# Designing a minibinder for a mannose-6-phosphate isomerase type II C-terminal domain-containing protein

Target sequence: MLIPDAWRKTPKHRSPWGYYQILTDMPDHRIRRIVVYPGQSLSYQRHFHRSEHWYVIQGYAAVIKNGIGYALSQGKAIDLPVECWHRISNQGKENLVFIEIQTGDNFSDNDIERAEDDYGRV

Starting binder: REELVAEVELSSPDGKRRIRIRLRASSEPGSNVLRLSLDIERFDKDKNFRSLKVPNFKWVLDDSSESREVAISFMMNVMRKAADRLAKRLR

The predicted pose of the binder on its target:
Amino acid sequence: MLIPDAWRKTPKHRSPWGYYQILTDMPDHRIRRIVVYPGQSLSYQRHFHRSEHWYVIQGYAAVIKNGIGYALSQGKAIDLPVECWHRISNQGKENLVFIEIQTGDNFSDNDIERAEDDYGRV
Amino acid sequence: REELVAEVELSSPDGKRRIRIRLRASSEPGSNVLRLSLDIERFDKDKNFRSLKVPNFKWVLDDSSESREVAISFMMNVMRKAADRLAKRLR
């Protein structure tokens, strides 16, 4: 059986912490599949023109949302409203995989403000 | 009721200055909230003690058996990074 092109690899956008794949990219929403390698973490950031919803597919997420930690396993989710500070980390030994749904009108890197979270100020 | 989860102590080369970092956890029975805090204490045998108490970090756990370990492992990494920075200042 010939494998359809849709089942082949969606392009991976790689970083030292892992990679993501863009599943849908429309003017009012974008959906990504994000993989975070063991021990890795994304930056603490907020956005002014989008909100996000994270749904854990595999592994265990440590999420910091406006300074509060959330430990999320497979099938759990978290809403990240506009302007909320957020970060996700993989403290486990396996890949963390989650779906990110972005809603808004700006998904570019110019809508990212980064900071150290409260844990970095110790 | 607080539980000591981890502790590390750092010393200057001459041993006269020491820094002790303690990670503590507390929760109410049946609660899905775990509170984690770091205490940083500085000691100088010829000077007054100085302490910095980091405010409690609230962790909301899910119903998985690994949930508590996720939060604690995150905070142990925070503690390790703080220890690395403070060790450089003792040199």

All structures and binding effects here come from computation, not measurement.

## The pairing strand and the helix

Q: What does V60L/N77Q do to the binder? V60 pairs its backbone with target G69 and A71 and rests against target Y70, while N77 grazes target Q91.

A: Predicted binding is essentially unchanged, so the starting design remains the running best. L60 keeps valine's contacts, as suits a pairing made through the backbone. Q77 hydrogen-bonds to target Q91, with no evident gain.

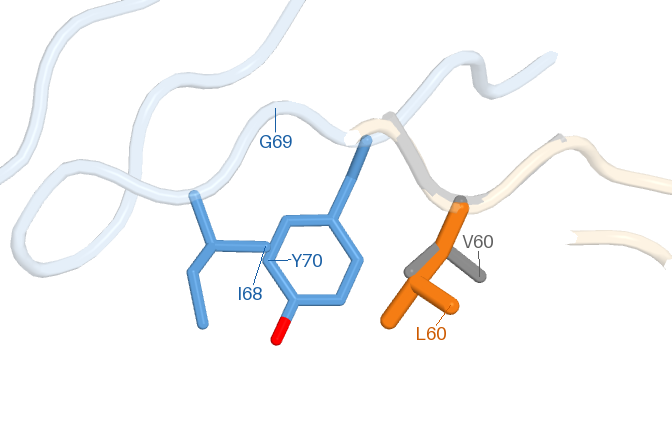
V60L beside target I68, G69 and Y70, with the old side chain gray, the new one orange and target residues blue. In every panel, a dashed line is a polar contact in that particular model; the text follows the consensus of the predictions, so the two can differ.

Q: How about D62N/V70F? The binder's loop residue D62 pairs with target A71, touches target L72 and K76, and hydrogen-bonds to target S73. On the helix, V70 meets target Y60, A62 and A71.

A: This pair is predicted to weaken binding sharply. N62 loses its hydrogen bonds, F70 trades target A71 for A61, and the binder's D63 loses its salt bridge to target K76. The bulky ring, the lost charge or both may dislodge the loop.

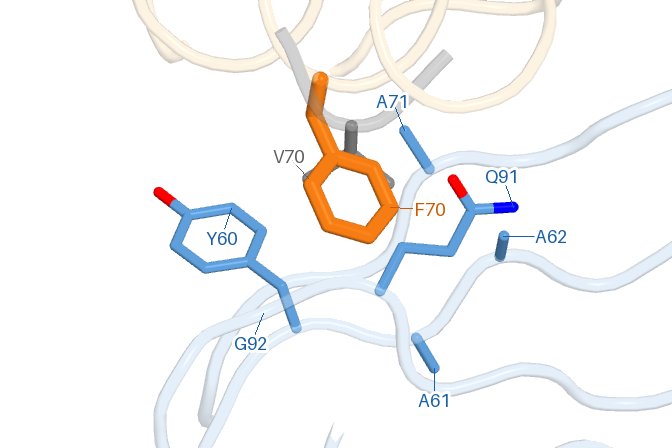
V70F among target Y60, A61, A62 and A71.

Q: And K58A/F74W? Binder K58 touches target I68 and pairs with target G69. F74 lies against target A62, I64, S89, Q91 and Y119.

A: No real change in binding is predicted. A58 keeps the backbone pairing, and W74 covers most of phenylalanine's patch, suggesting room for a larger aromatic.

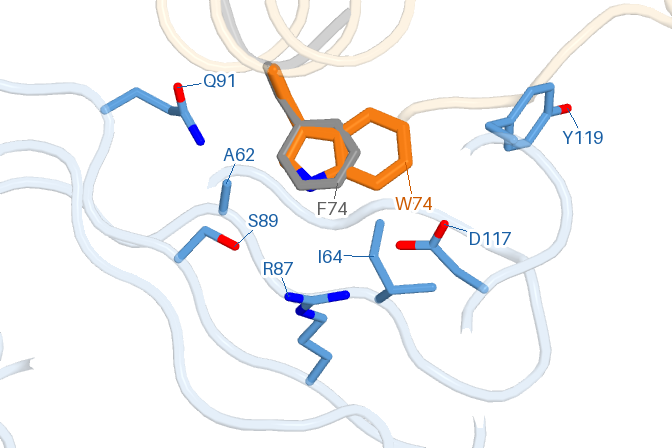
F74W near target A62, I64, Q91 and Y119.

Q: What happens with D62G/V78Y? Binder D62 holds the target's A71–S73 stretch, and V78 leans on target Y119.

A: The result is expected to be a much weaker binder. Y78 adds a hydrogen bond to the backbone of target Y119, but G62 hardly reaches the target. Glycine offers no side chain and loosens the loop, a plausible cause, though tyrosine's bulk may contribute.

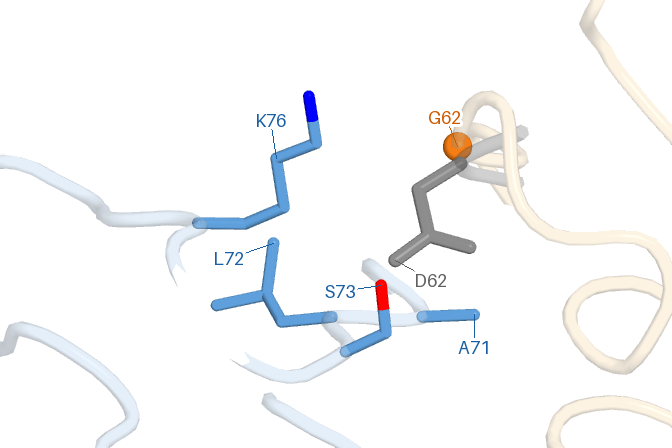
D62G beside target A71, L72, S73 and K76.

Q: What about E66Q/R85K, at opposite ends of the binder's helix? E66 touches and hydrogen-bonds to target Y60, and R85 bonds to the backbone of target V122.

A: Predicted binding holds level. Q66 still touches target Y60, but both hydrogen bonds disappear, so neither seems essential.

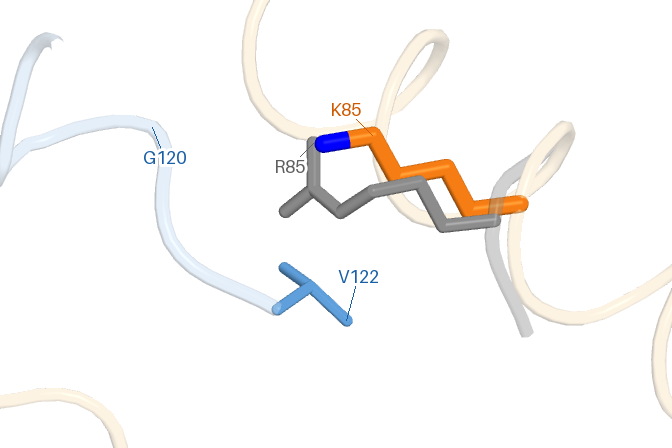
R85K near target G120 and V122.

Q: How does E66K/F74I fare? Binder E66 sits against target Y60, and F74 spans the patch around target I64 and Y119.

A: It is predicted to bind more weakly. K66 touches target Y60 without a hydrogen bond, and I74 loses target I64 and S89. Isoleucine probably covers less than an aromatic ring, although the charge reversal could also matter.

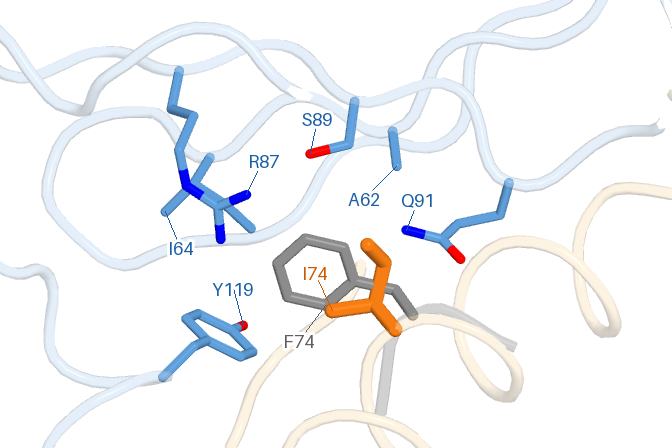
F74I near target A62, I64, S89 and Y119.

## The center of the interface

Q: What comes of W59R/V60W? Binder W59 contacts target A62, I64, G69 and Y70 and hydrogen-bonds to target Y119. V60 pairs with the target's strand.

A: Predicted binding falls steeply, and the model cannot place the binder reliably. Putting arginine's charge on a largely nonpolar patch is a likely problem, but W60 could also crowd the strand.

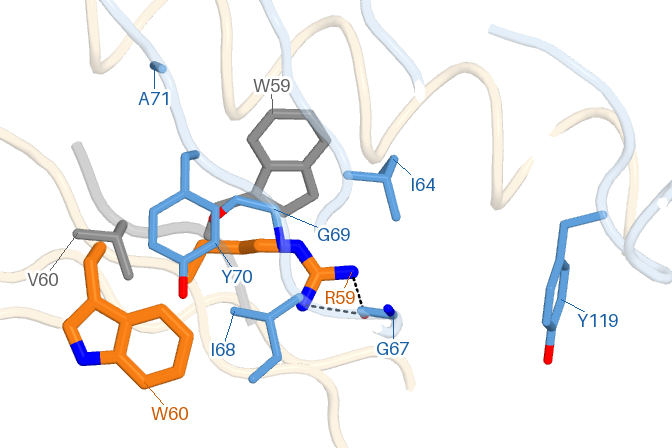
W59R/V60W near target I64, G69, Y70, A71 and Y119.

Q: And L61I/V70R? Binder L61 only brushes target A71, while V70 nestles among target Y60, A62 and A71.

A: A far weaker binder is expected. I61 stays marginal, and R70 retains only target Y60. As with phenylalanine earlier, a large side chain seems ill-suited to the space over the target's alanines.

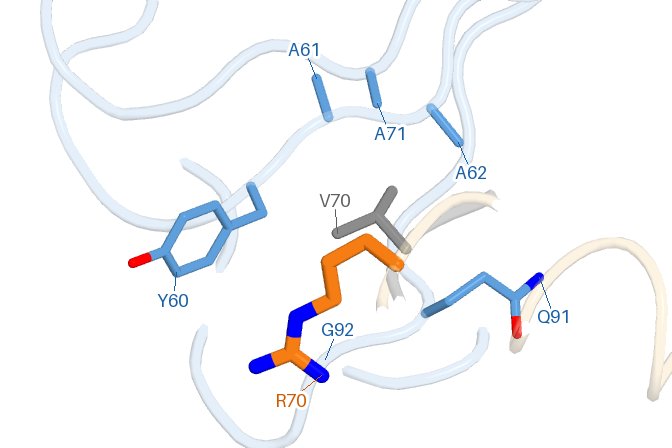
V70R among target Y60, A62 and A71.

Q: What does K58G/E66I do? Binder K58 contacts target I68 and G69, and E66 contacts target Y60.

A: The pair is predicted to weaken binding greatly, leaving no dependable bound structure to inspect. Alanine was tolerated at 58, so glycine's flexibility may undermine the strand, but I66 cannot be ruled out.

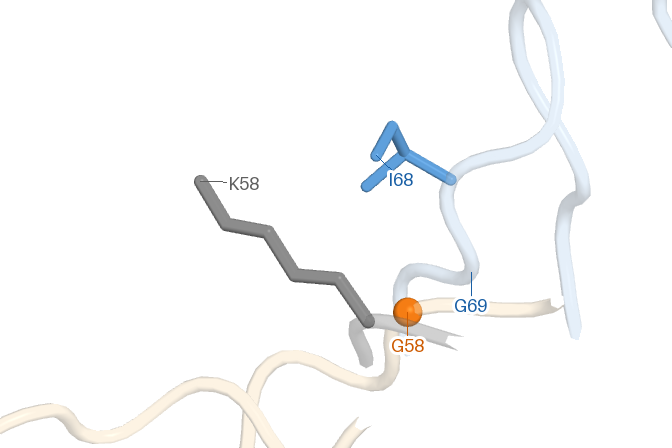
K58G beside target I68 and G69.

## The loop and its surroundings

Q: How about L36F/S67T? Binder L36, on a neighboring strand, has no lasting target contact, and S67, early in the helix, skims target A71.

A: This design is predicted to bind more tightly and becomes the running best. T67 settles against target A71 and L72, perhaps because its extra methyl fills a gap, and the binder's helix gains hydrogen bonds to target Q91. F36 stays off the target but could help from within the fold.

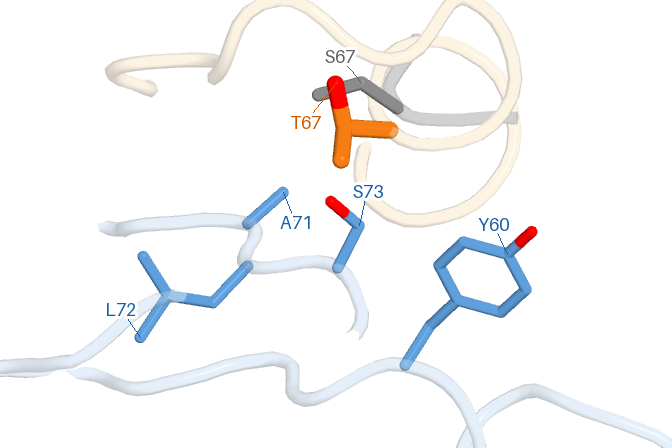
S67T near target Y60, A71, L72 and S73.

Q: On that new background, what does D62M/N77H do? Binder D62 hydrogen-bonds to target S73, and N77 now does so to target Q91.

A: The mutations are predicted to weaken binding. M62 keeps the backbone pairing but loses the bonds to target S73, H77 scarcely meets target Q91, and binder D63's salt bridge goes. Nonpolar contact apparently cannot replace these polar links.

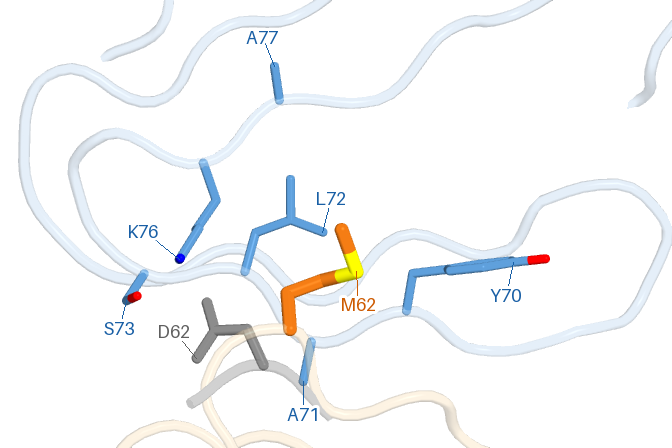
D62M beside target A71, L72, S73 and K76.

Q: What about S73E/A82Y? The binder's S73 hydrogen-bonds to target Q91, and its A82 touches target V122.

A: Binding is predicted to stay about the same. E73 gives up its hydrogen bond, while Y82 gains one to the backbone of target R121. The effects may cancel, or both may be small.

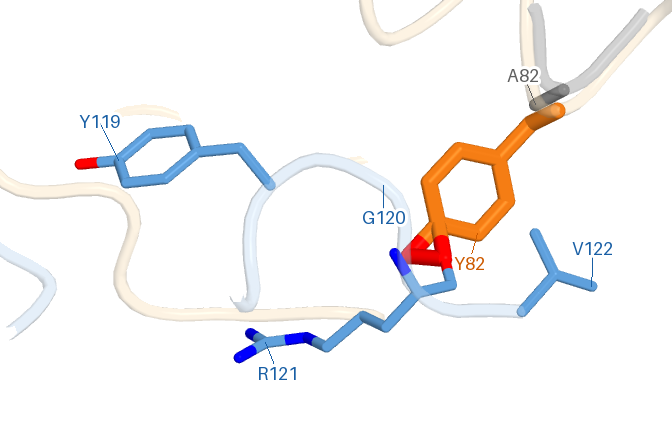
A82Y near target R121 and V122.

Q: And K58R/V60H? Both binder residues pair with the target's strand, with K58 touching target I68 and V60 touching target Y70.

A: The prediction shows no appreciable difference. R58 and H60 keep those contacts, again suggesting that the backbone matters more here than the exact side chain.

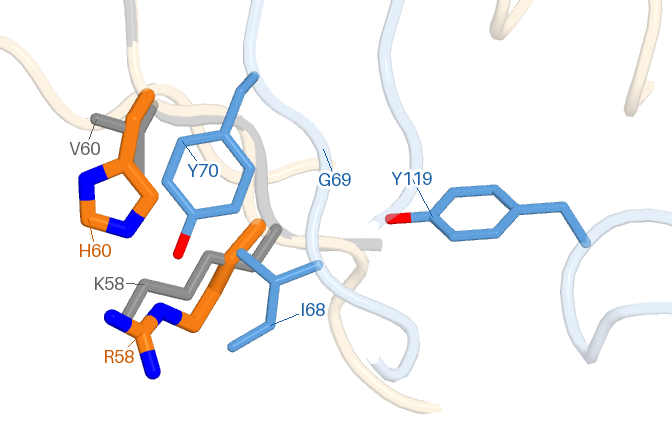
K58R/V60H along target I68, G69 and Y70.

Q: What happens with F57L/D62E? Binder F57 rests on target Y119 and V122, and D62 bonds to target S73.

A: This variant is expected to be a much weaker binder. L57 loses target V122, and E62 loses the bonds to target S73 despite keeping the charge. Aspartate's short reach probably matters, though every substitution at 62 has come with another mutation.

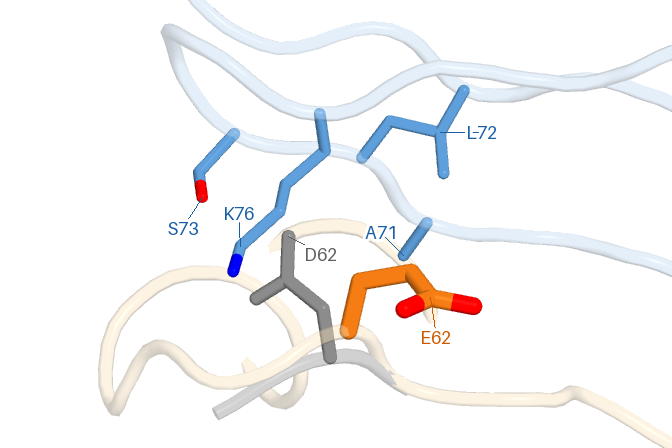
D62E beside target A71, L72, S73 and K76.

## The edges of the interface

Q: How does P55A/S64N fare? Binder P55, in the pairing strand, makes no persistent target contact, and S64, in the loop, lightly brushes target Y60 and S73.

A: The pair is predicted to strengthen binding and joins the running best. A55 touches target V122, N64 rests against target S73, and binder K53 bonds to the backbone of target R121. Removing proline may relax the strand, but either mutation could be responsible.

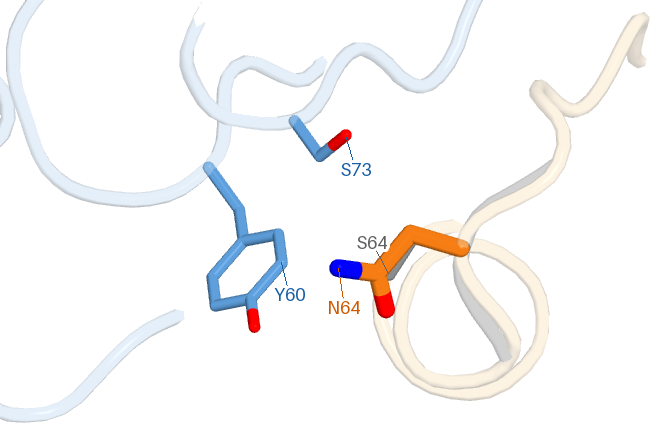
S64N near target Y60 and S73.

Q: What does A55P/D63N do? Binder A55 contacts target V122, and D63 forms a salt bridge with target K76.

A: Weaker binding is predicted. Restoring proline removes the contact with target V122 and binder K53's bond, while N63 reduces the salt bridge to a neutral hydrogen bond. Both losses could count.

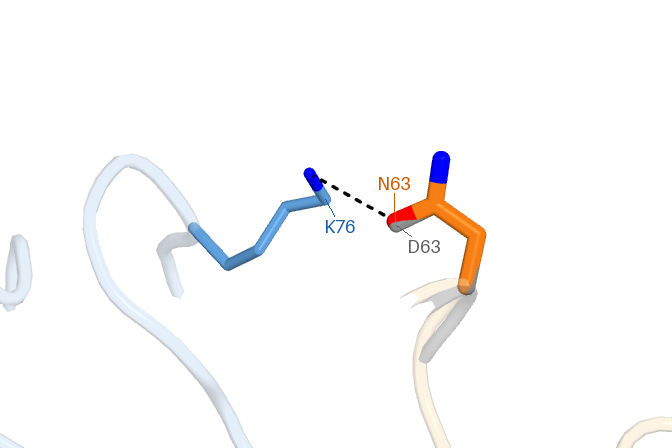
D63N beside target K76.

Q: And I40K/L61W? Binder I40 only grazes target V122, as L61 does target A71.

A: Predicted binding barely moves, so neither mutation is kept. K40 reaches target V122 as binder A55 loses it, and W61 remains peripheral, suggesting that extra bulk adds little there.

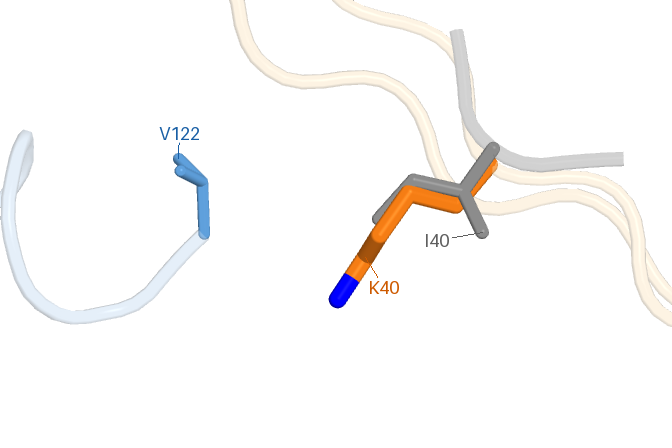
I40K beside target V122.

## What this target wants

The best design overall carries L36F/P55A/S64N/S67T and is predicted to bind more tightly than the starting binder.

Final binder: REELVAEVELSSPDGKRRIRIRLRASSEPGSNVLRFSLDIERFDKDKNFRSLKVANFKWVLDDNSETREVAISFMMNVMRKAADRLAKRLR

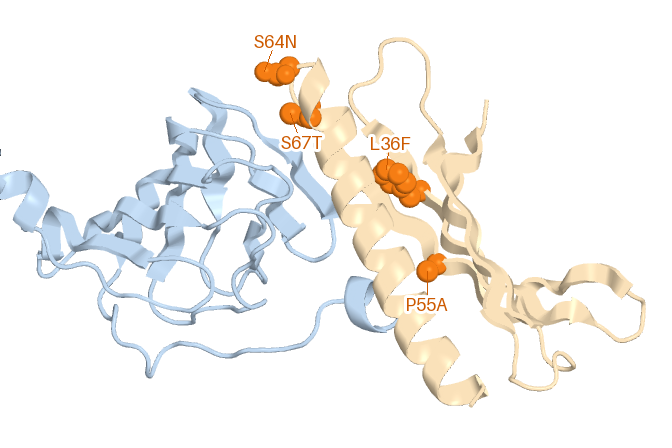
The final complex, with the target pale blue, the binder pale orange and side chains that differ from the start as orange spheres.

The predictions favor a binder strand that pairs with target G69 and A71. Binder positions 58 and 60 accept varied side chains, though designs with G58 or W60 fared poorly. Beside them, the models favor W59 and an aromatic at 74 over the nonpolar patch around target I64, with compact V70 against the target's alanines.

In the binder's loop, they favor D62 for hydrogen bonds to target S73 and a negative charge at 63 facing target K76. T67 and N64 add close contacts nearby, while A55 and F57 meet target V122.

Because mutations came in pairs, individual effects remain inferences. With that caveat, the predictions argue against replacing D62, enlarging V70, putting charge at 59, losing the ring at 74 or returning proline to 55.